# Nanobody binding to Replication protein P

The target is Replication protein P, or possibly one domain of it, and the binder is a nanobody (VHH) of 122 residues.

Target sequence: MNSKLHQAEIIKLLTPYLSLFPHSKVDSLGLVIYAKSLTELSLAQIEVAMLKLIRKVDFFPTVHQIFEEAKNLDELVNEKSLPTAEEAWGEAMEQVRKNHIYKEWQYSCDEVKEAVKLFGITELCSLKSEEVGIARAQFTKFYNSVVKRNEDKILNGQILASLPEKTLKDLKERKQSSLIQVKDILKSLKNKK

Starting nanobody: EVQLQASGGGLVQAGGSLRLSCAASGSVLYIFSMAWYRQSPGKERELVAKSNPLGTYYADSVKGRFTISNDAAKNTVDLQMNSLKPEDTAVYYCNALILADSGDDLAVVNVWGQGTQVTVSS

The two are predicted to dock like this:
Amino acid sequence: MNSKLHQAEIIKLLTPYLSLFPHSKVDSLGLVIYAKSLTELSLAQIEVAMLKLIRKVDFFPTVHQIFEEAKNLDELVNEKSLPTAEEAWGEAMEQVRKNHIYKEWQYSCDEVKEAVKLFGITELCSLKSEEVGIARAQFTKFYNSVVKRNEDKILNGQILASLPEKTLKDLKERKQSSLIQVKDILKSLKNKK
Amino acid sequence: EVQLQASGGGLVQAGGSLRLSCAASGSVLYIFSMAWYRQSPGKERELVAKSNPLGTYYADSVKGRFTISNDAAKNTVDLQMNSLKPEDTAVYYCNALILADSGDDLAVVNVWGQGTQVTVSS
């Protein structure tokens, strides 16, 4: 698995799309950063995401837009997406009915489990009927926060994995590793003339 | 590391033709663009022709006479120069914007070849 070759293929894939957005300021150096940020995605995921996004956006798509579109496509194809907040609430309420505080709860994913732990099993099990609406709203906030936090954690891990080992070492020791990469890129831009 | 080698220059009569070739070698992963520039004595270097995924560009002075073509598999770009005029006399330089493997990471490098002399006699 050669991440540099994959990143080069991502750059090759994205480069022609620049012609559709002549007013965007993304250039060849910017595409290197895009490729590093998108390394986890397959070329097929990126291509399908780009084809959908060019119909929706006025500027060259951001890394975030590409990633969100690729995730949505993966969810549709695999049917193994995370539960919606409403589905997660339903799972928690089913566990209240079946297991209450006396049996171990079972969860479809870690995100539901974490949201239940934030709210509290005892609190879920002791809800009065007039409290359910407020409790569902609060659980929804916890669940959405957990999902967002876990997405950020995965993204941060992918960014660190895409950095050169020398850069990672320098970052840990001097907090200067990203400046070294930017400096080399800037030298290449100056040689454009 | 990454190098460009230009060839194909020489002396030719007005109205004649020459074909210049530029080959990239070294740790080349992708070529964003390849171009030909020329420089006459006492003048600044000028863009003659450029090829990238967005299309091709030709200076007005050479349109219809010059044709740029590339071979991505061989990392080469050629400039076919027809109907040559004495004012086409110059040193011709190839240039490329290249994605290179720098060992630890990717690098974007703007590379120039050595010039090749084209002389068009009256």

The site lies mainly on helices near the target's N-terminus, spanning K4 to K36. Numbering is sequential along each chain and follows no antibody scheme. All structures and binding outcomes here are predicted, not measured. Each variant is made from the incumbent, the best design so far, and compared with it.

## CDR1 and CDR3 around target I11 and K36

In F32H/D101E, the original CDR1 F32 packs against target I11 and S28, and CDR3 D101 forms a salt bridge with target K4. For predicted binding, the pair is very harmful. No reliable pose emerges. Histidine may be too polar beside I11, or the longer glutamate may misplace its charge.

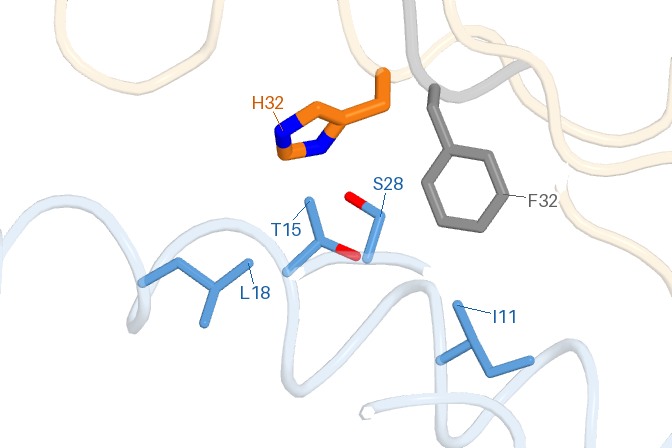
F32H, with the old side chain in gray, the new one in orange, and target I11, T15, L18 and S28 in blue. The close-ups each come from a single predicted structure, whose polar contacts are dashed; only those that persist from model to model count as bonds in the text.

L99Q/G103R changes two CDR3 residues: L99 rests on target A8 and I11, and the G103 backbone hydrogen-bonds to target K4. The computed effect is strongly unfavorable. The binder cannot be placed with confidence, perhaps because an amide suits the nonpolar patch poorly or arginine brings positive charge near K4.

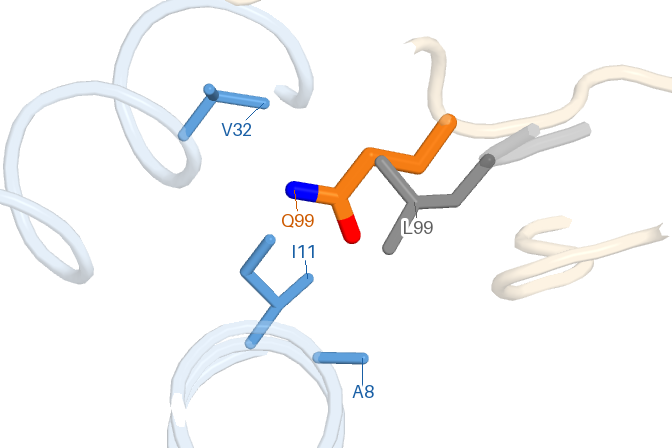
L99Q beside target A8, I11 and V32, with the variant laid onto the earlier design's pose.

Consider F32T/D104M, which replaces the ring on target I11 and S28 and a CDR3 aspartate that grazes target P164 and K166. Predicted affinity falls far below the incumbent's. The pose becomes uncertain. Threonine would cover less of I11 than phenylalanine, though D104M may also contribute.

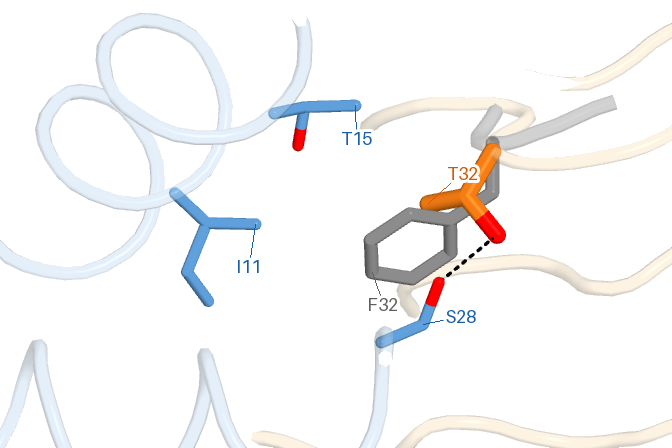
F32T near target I11, T15 and S28.

D105S/V108I removes a CDR3 aspartate that pairs with target K36 and touches P164, plus a valine lying against target S28 and L29. The model suggests that this greatly hinders recognition. It finds no dependable pose. Serine cannot form a salt bridge, which seems a likelier cause than isoleucine's extra carbon.

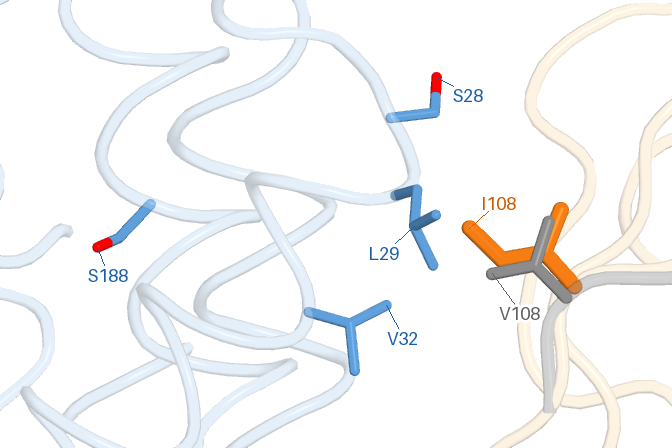
V108I near target S28, L29 and V32.

## The flanks at target S19, V32 and K12

L54N/L106Y replaces leucines in CDR2, against target S19, and in CDR3, against target K4 and V32. The pair is predicted to do severe harm to binding. No settled arrangement results. Tyrosine may be too bulky between K4 and V32, but its effect cannot be separated from the asparagine's.

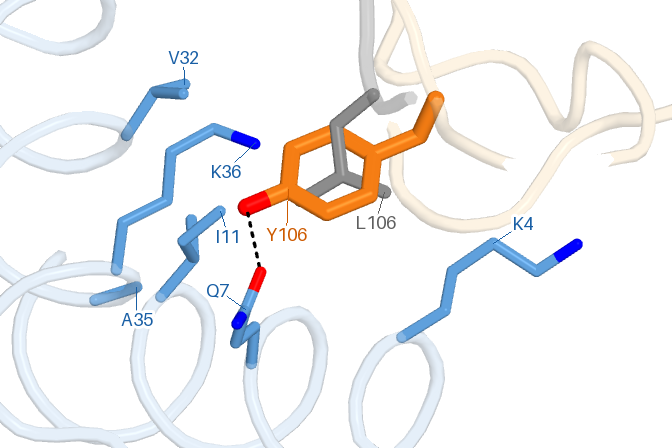
L106Y among target K4, Q7, V32 and K36.

L29D/L54V alters the binder's CDR1 leucine on target A8 and its CDR2 leucine on target S19. The expected effect on binding is very unfavorable. The pose is left unresolved. A carboxylate is costly to bury against alanine's methyl group, which could account for the loss.

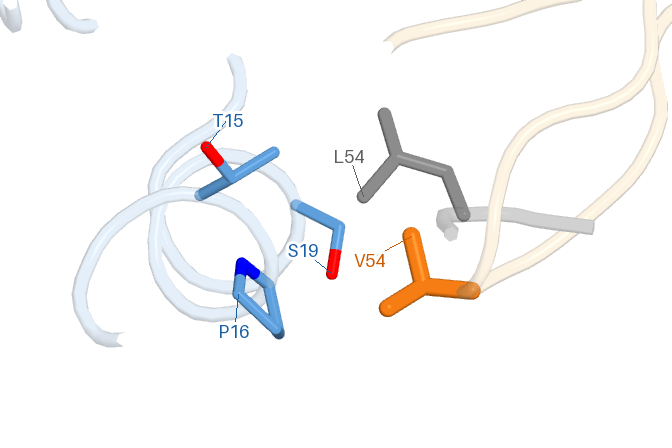
L54V beside target T15, P16 and S19.

Take Y30N/D101W, where CDR1 Y30 originally lies against target K12 and D101 pairs with target K4. Modelled affinity drops sharply. No convincing complex forms. Asparagine offers little surface to a lysine's hydrocarbon stem and tryptophan has no charge, so both contacts may suffer.

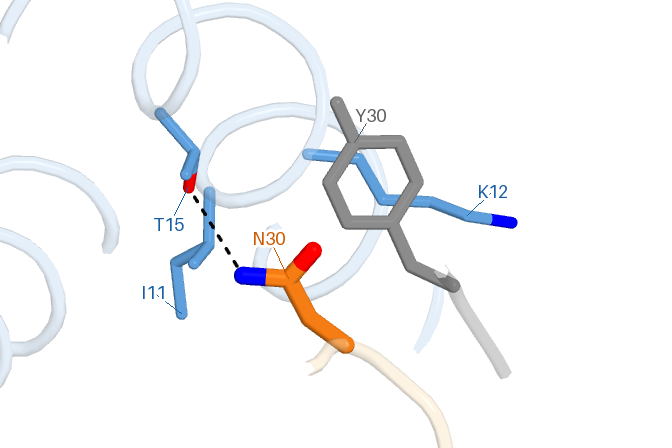
Y30N near target I11, K12 and T15.

D105Y/V108N returns to the salt bridge with target K36 and the valine on target S28 and L29. The model indicates much poorer recognition. The binder's position is uncertain. Plausibly, tyrosine forfeits the charge pairing while asparagine makes a poor neighbor for the target leucine.

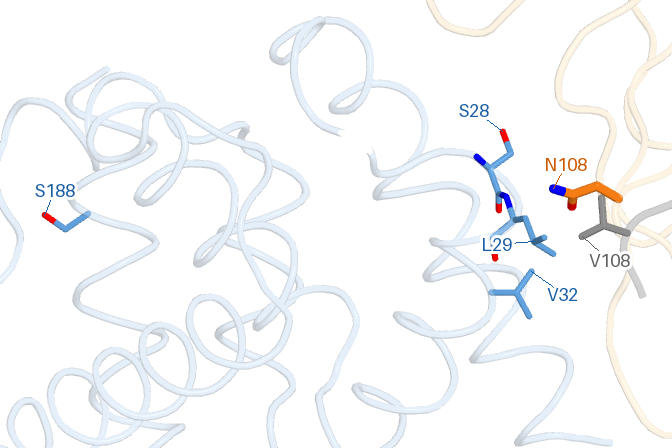
V108N near target S28, L29 and V32.

Y30R/D105L replaces the ring on target K12 and the acid paired with target K36. For computed binding, this is highly damaging. There is no trustworthy pose. Adding a positive charge and removing a negative one probably works against a site bordered by lysines.

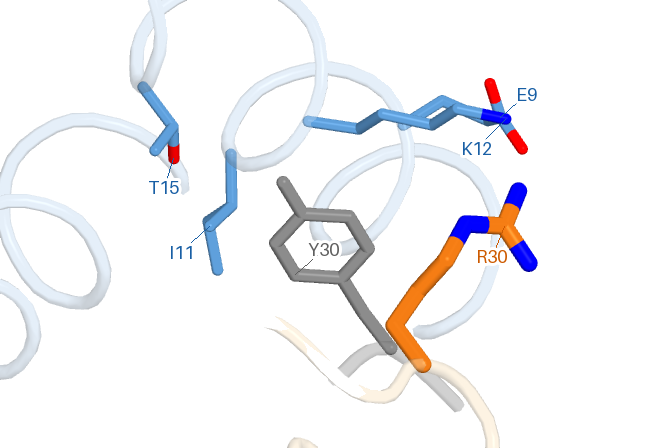
Y30R near target E9, K12 and T15, with the variant laid onto the earlier design's pose.

## The target helix from K4 to S19

L29R/P53A changes the binder leucine on target A8 and a CDR2 proline that only brushes target T15 and P16. The predicted effect is strongly adverse. No clear binding mode appears. Arginine may be repelled by nearby target K4, or losing proline may loosen CDR2.

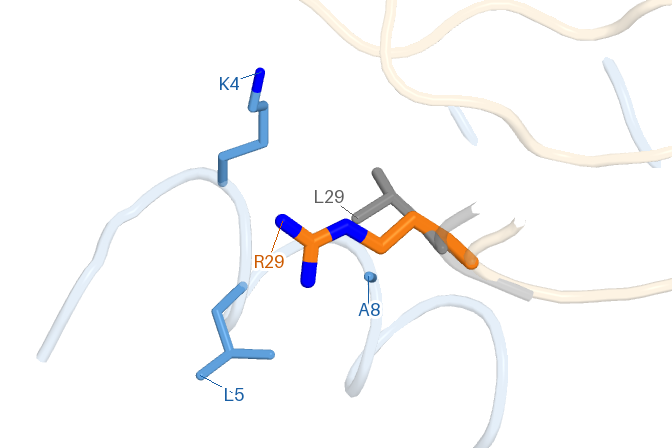
L29R beside target K4, L5 and A8.

Consider Y30L/D101Q, again at the contacts with target K12 and K4. Expected affinity is greatly lowered. The model cannot settle on a pose. Leucine lacks tyrosine's flat face and glutamine lacks aspartate's charge, and either could matter against lysine.

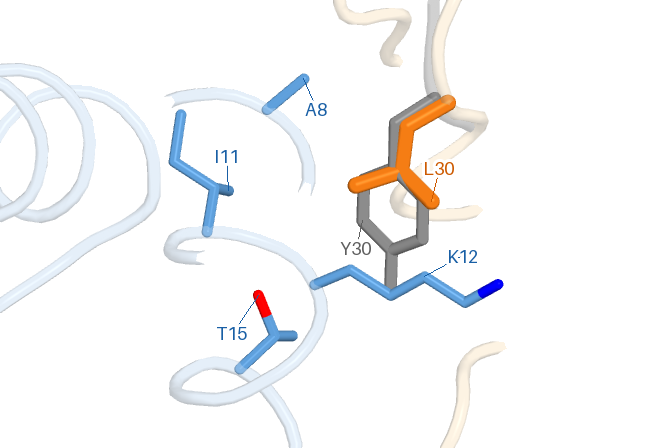
Y30L near target A8, I11, K12 and T15, with the variant laid onto the earlier design's pose.

N52D/P53Y changes CDR2, where N52 has no consistent target contact and P53 skims target T15 and P16. The model suggests that this enhances recognition, and the variant becomes the incumbent. Y53 packs against target T15, L18 and S19, while D52 stays out of steady contact. The ring probably helps by covering helix surface beyond proline's reach, though the added negative charge could share the credit.

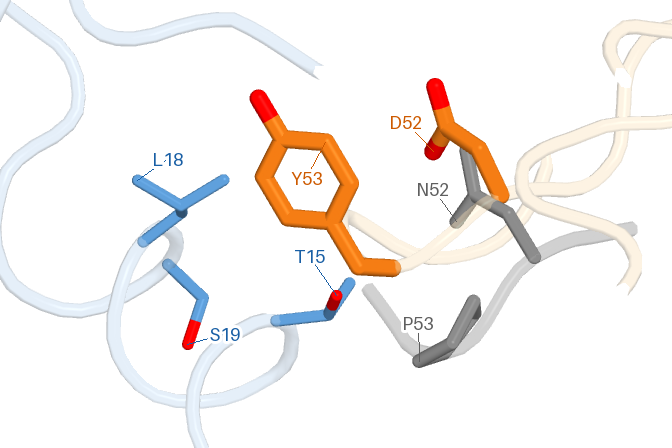
P53Y, made with N52D, beside target T15, L18 and S19.

On this new background, L29W/D104L replaces the binder leucine on target A8 and an aspartate that now lightly touches target K4. For predicted binding, the pair is harmful and is not kept. W29 spreads over target K4, L5 and A8, and L104 still only grazes K4. The wider contact does not explain the decline, which may reflect a strained fit or the lost negative charge.

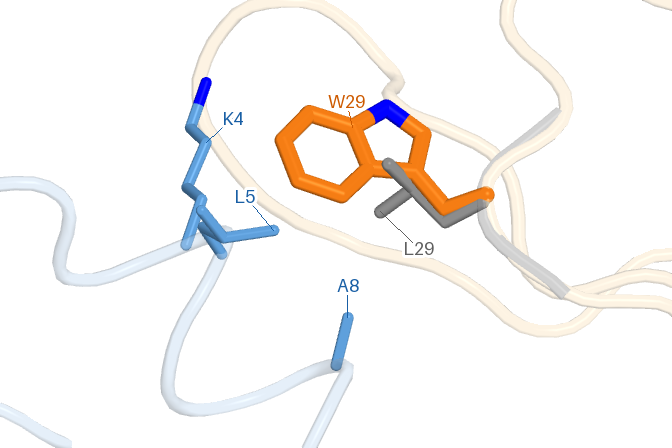
L29W beside target K4, L5 and A8, with the old binder laid onto the new pose.

## The three loops across target A8, I11 and S19

L99Q/D105Q puts glutamine in place of both the leucine on target A8 and I11 and the aspartate paired with target K36. The computed effect is heavily unfavorable. The pose is no longer reliable. A nonpolar contact and a salt bridge are probably weakened together, echoing earlier variants at both positions.

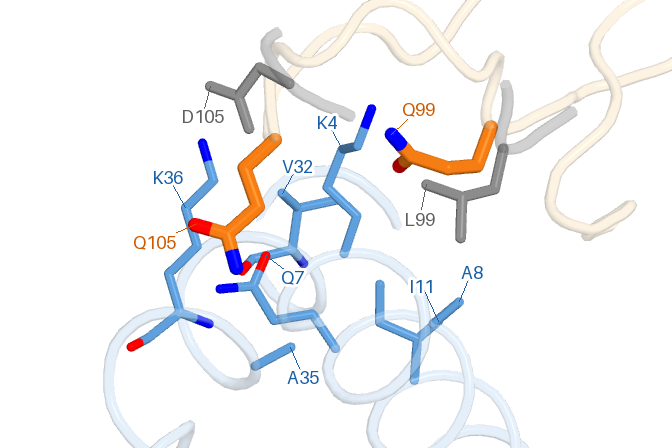
L99Q/D105Q near target A8, I11, V32 and K36, with the variant laid onto the earlier design's pose.

Take L29I/F32H, at the CDR1 residues resting on target A8 and on target I11 and S28. Predicted affinity is far lower than the incumbent's. No well-defined complex results. F32H has now fared badly with two different partners, which casts suspicion on histidine without clearing isoleucine.

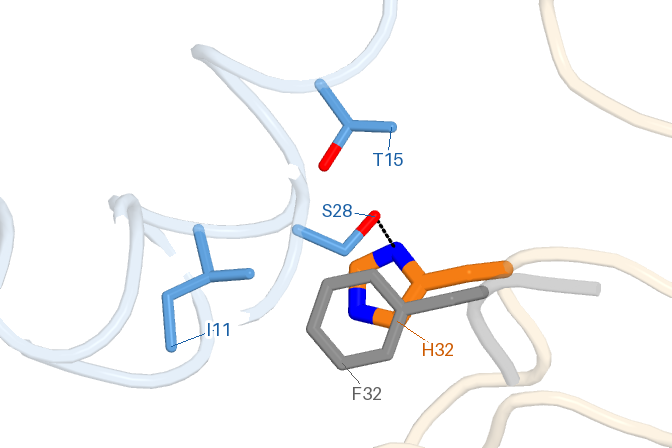
F32H near target I11, T15 and S28.

L54R/S102G replaces the CDR2 leucine on target S19 and a CDR3 serine with no lasting target contact. The model suggests improved recognition, and both mutations are kept. R54 just reaches target P22, G102 makes no steady contact, and binder V108 loses its packing on target S28. These contacts do not explain the gain. Arginine may suit an exposed edge, or glycine may ease the turn between binder D101 and G103.

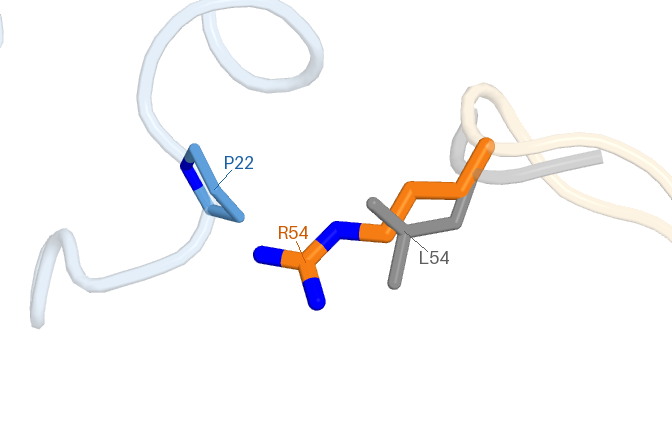
L54R near target P22, with the old binder laid onto the new pose.

## The interface as a whole

The best design carries N52D/P53Y/L54R/S102G. It is predicted to bind far better than the starting nanobody, with moderate confidence in the modelled interface.

Final nanobody: EVQLQASGGGLVQAGGSLRLSCAASGSVLYIFSMAWYRQSPGKERELVAKSDYRGTYYADSVKGRFTISNDAAKNTVDLQMNSLKPEDTAVYYCNALILADGGDDLAVVNVWGQGTQVTVSS

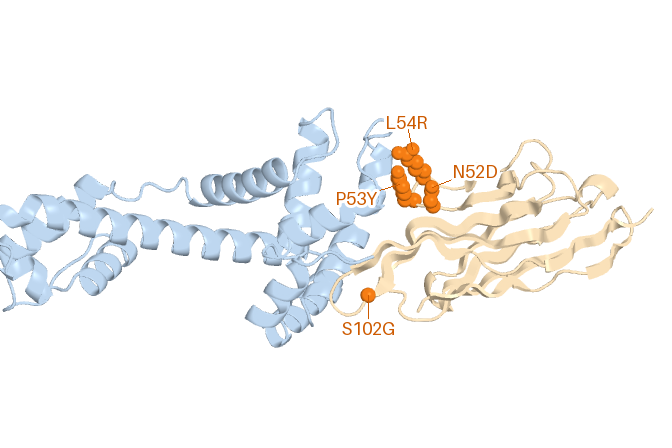
The whole final complex, with the target in pale blue, the binder in pale orange, and side chains that differ from the start as orange spheres.

The predictions favor a nonpolar core. Binder L29 and L99 cover target A8, F32 and L99 cover target I11, L106 meets target K4 and V32, and V108 meets target L29. Aromatic rings suit binder position 30, against target K12, and position 53, against target T15, L18 and S19.

They also favor short acidic side chains facing the target's lysines: D101 for K4 and D105 for K36, with the G103 backbone also bonding to K4. Binder positions 52, 54 and 102 make little contact in the best design and accept aspartate, arginine and glycine respectively.

Since mutations come in pairs throughout, individual preferences remain inferences. On that basis, the predictions argue against polar or charged residues in the core, against losing the rings at binder positions 30 and 32, and against replacing D101 or D105. Even conservative swaps or extra bulk at these established contacts appear only in variants predicted to bind worse.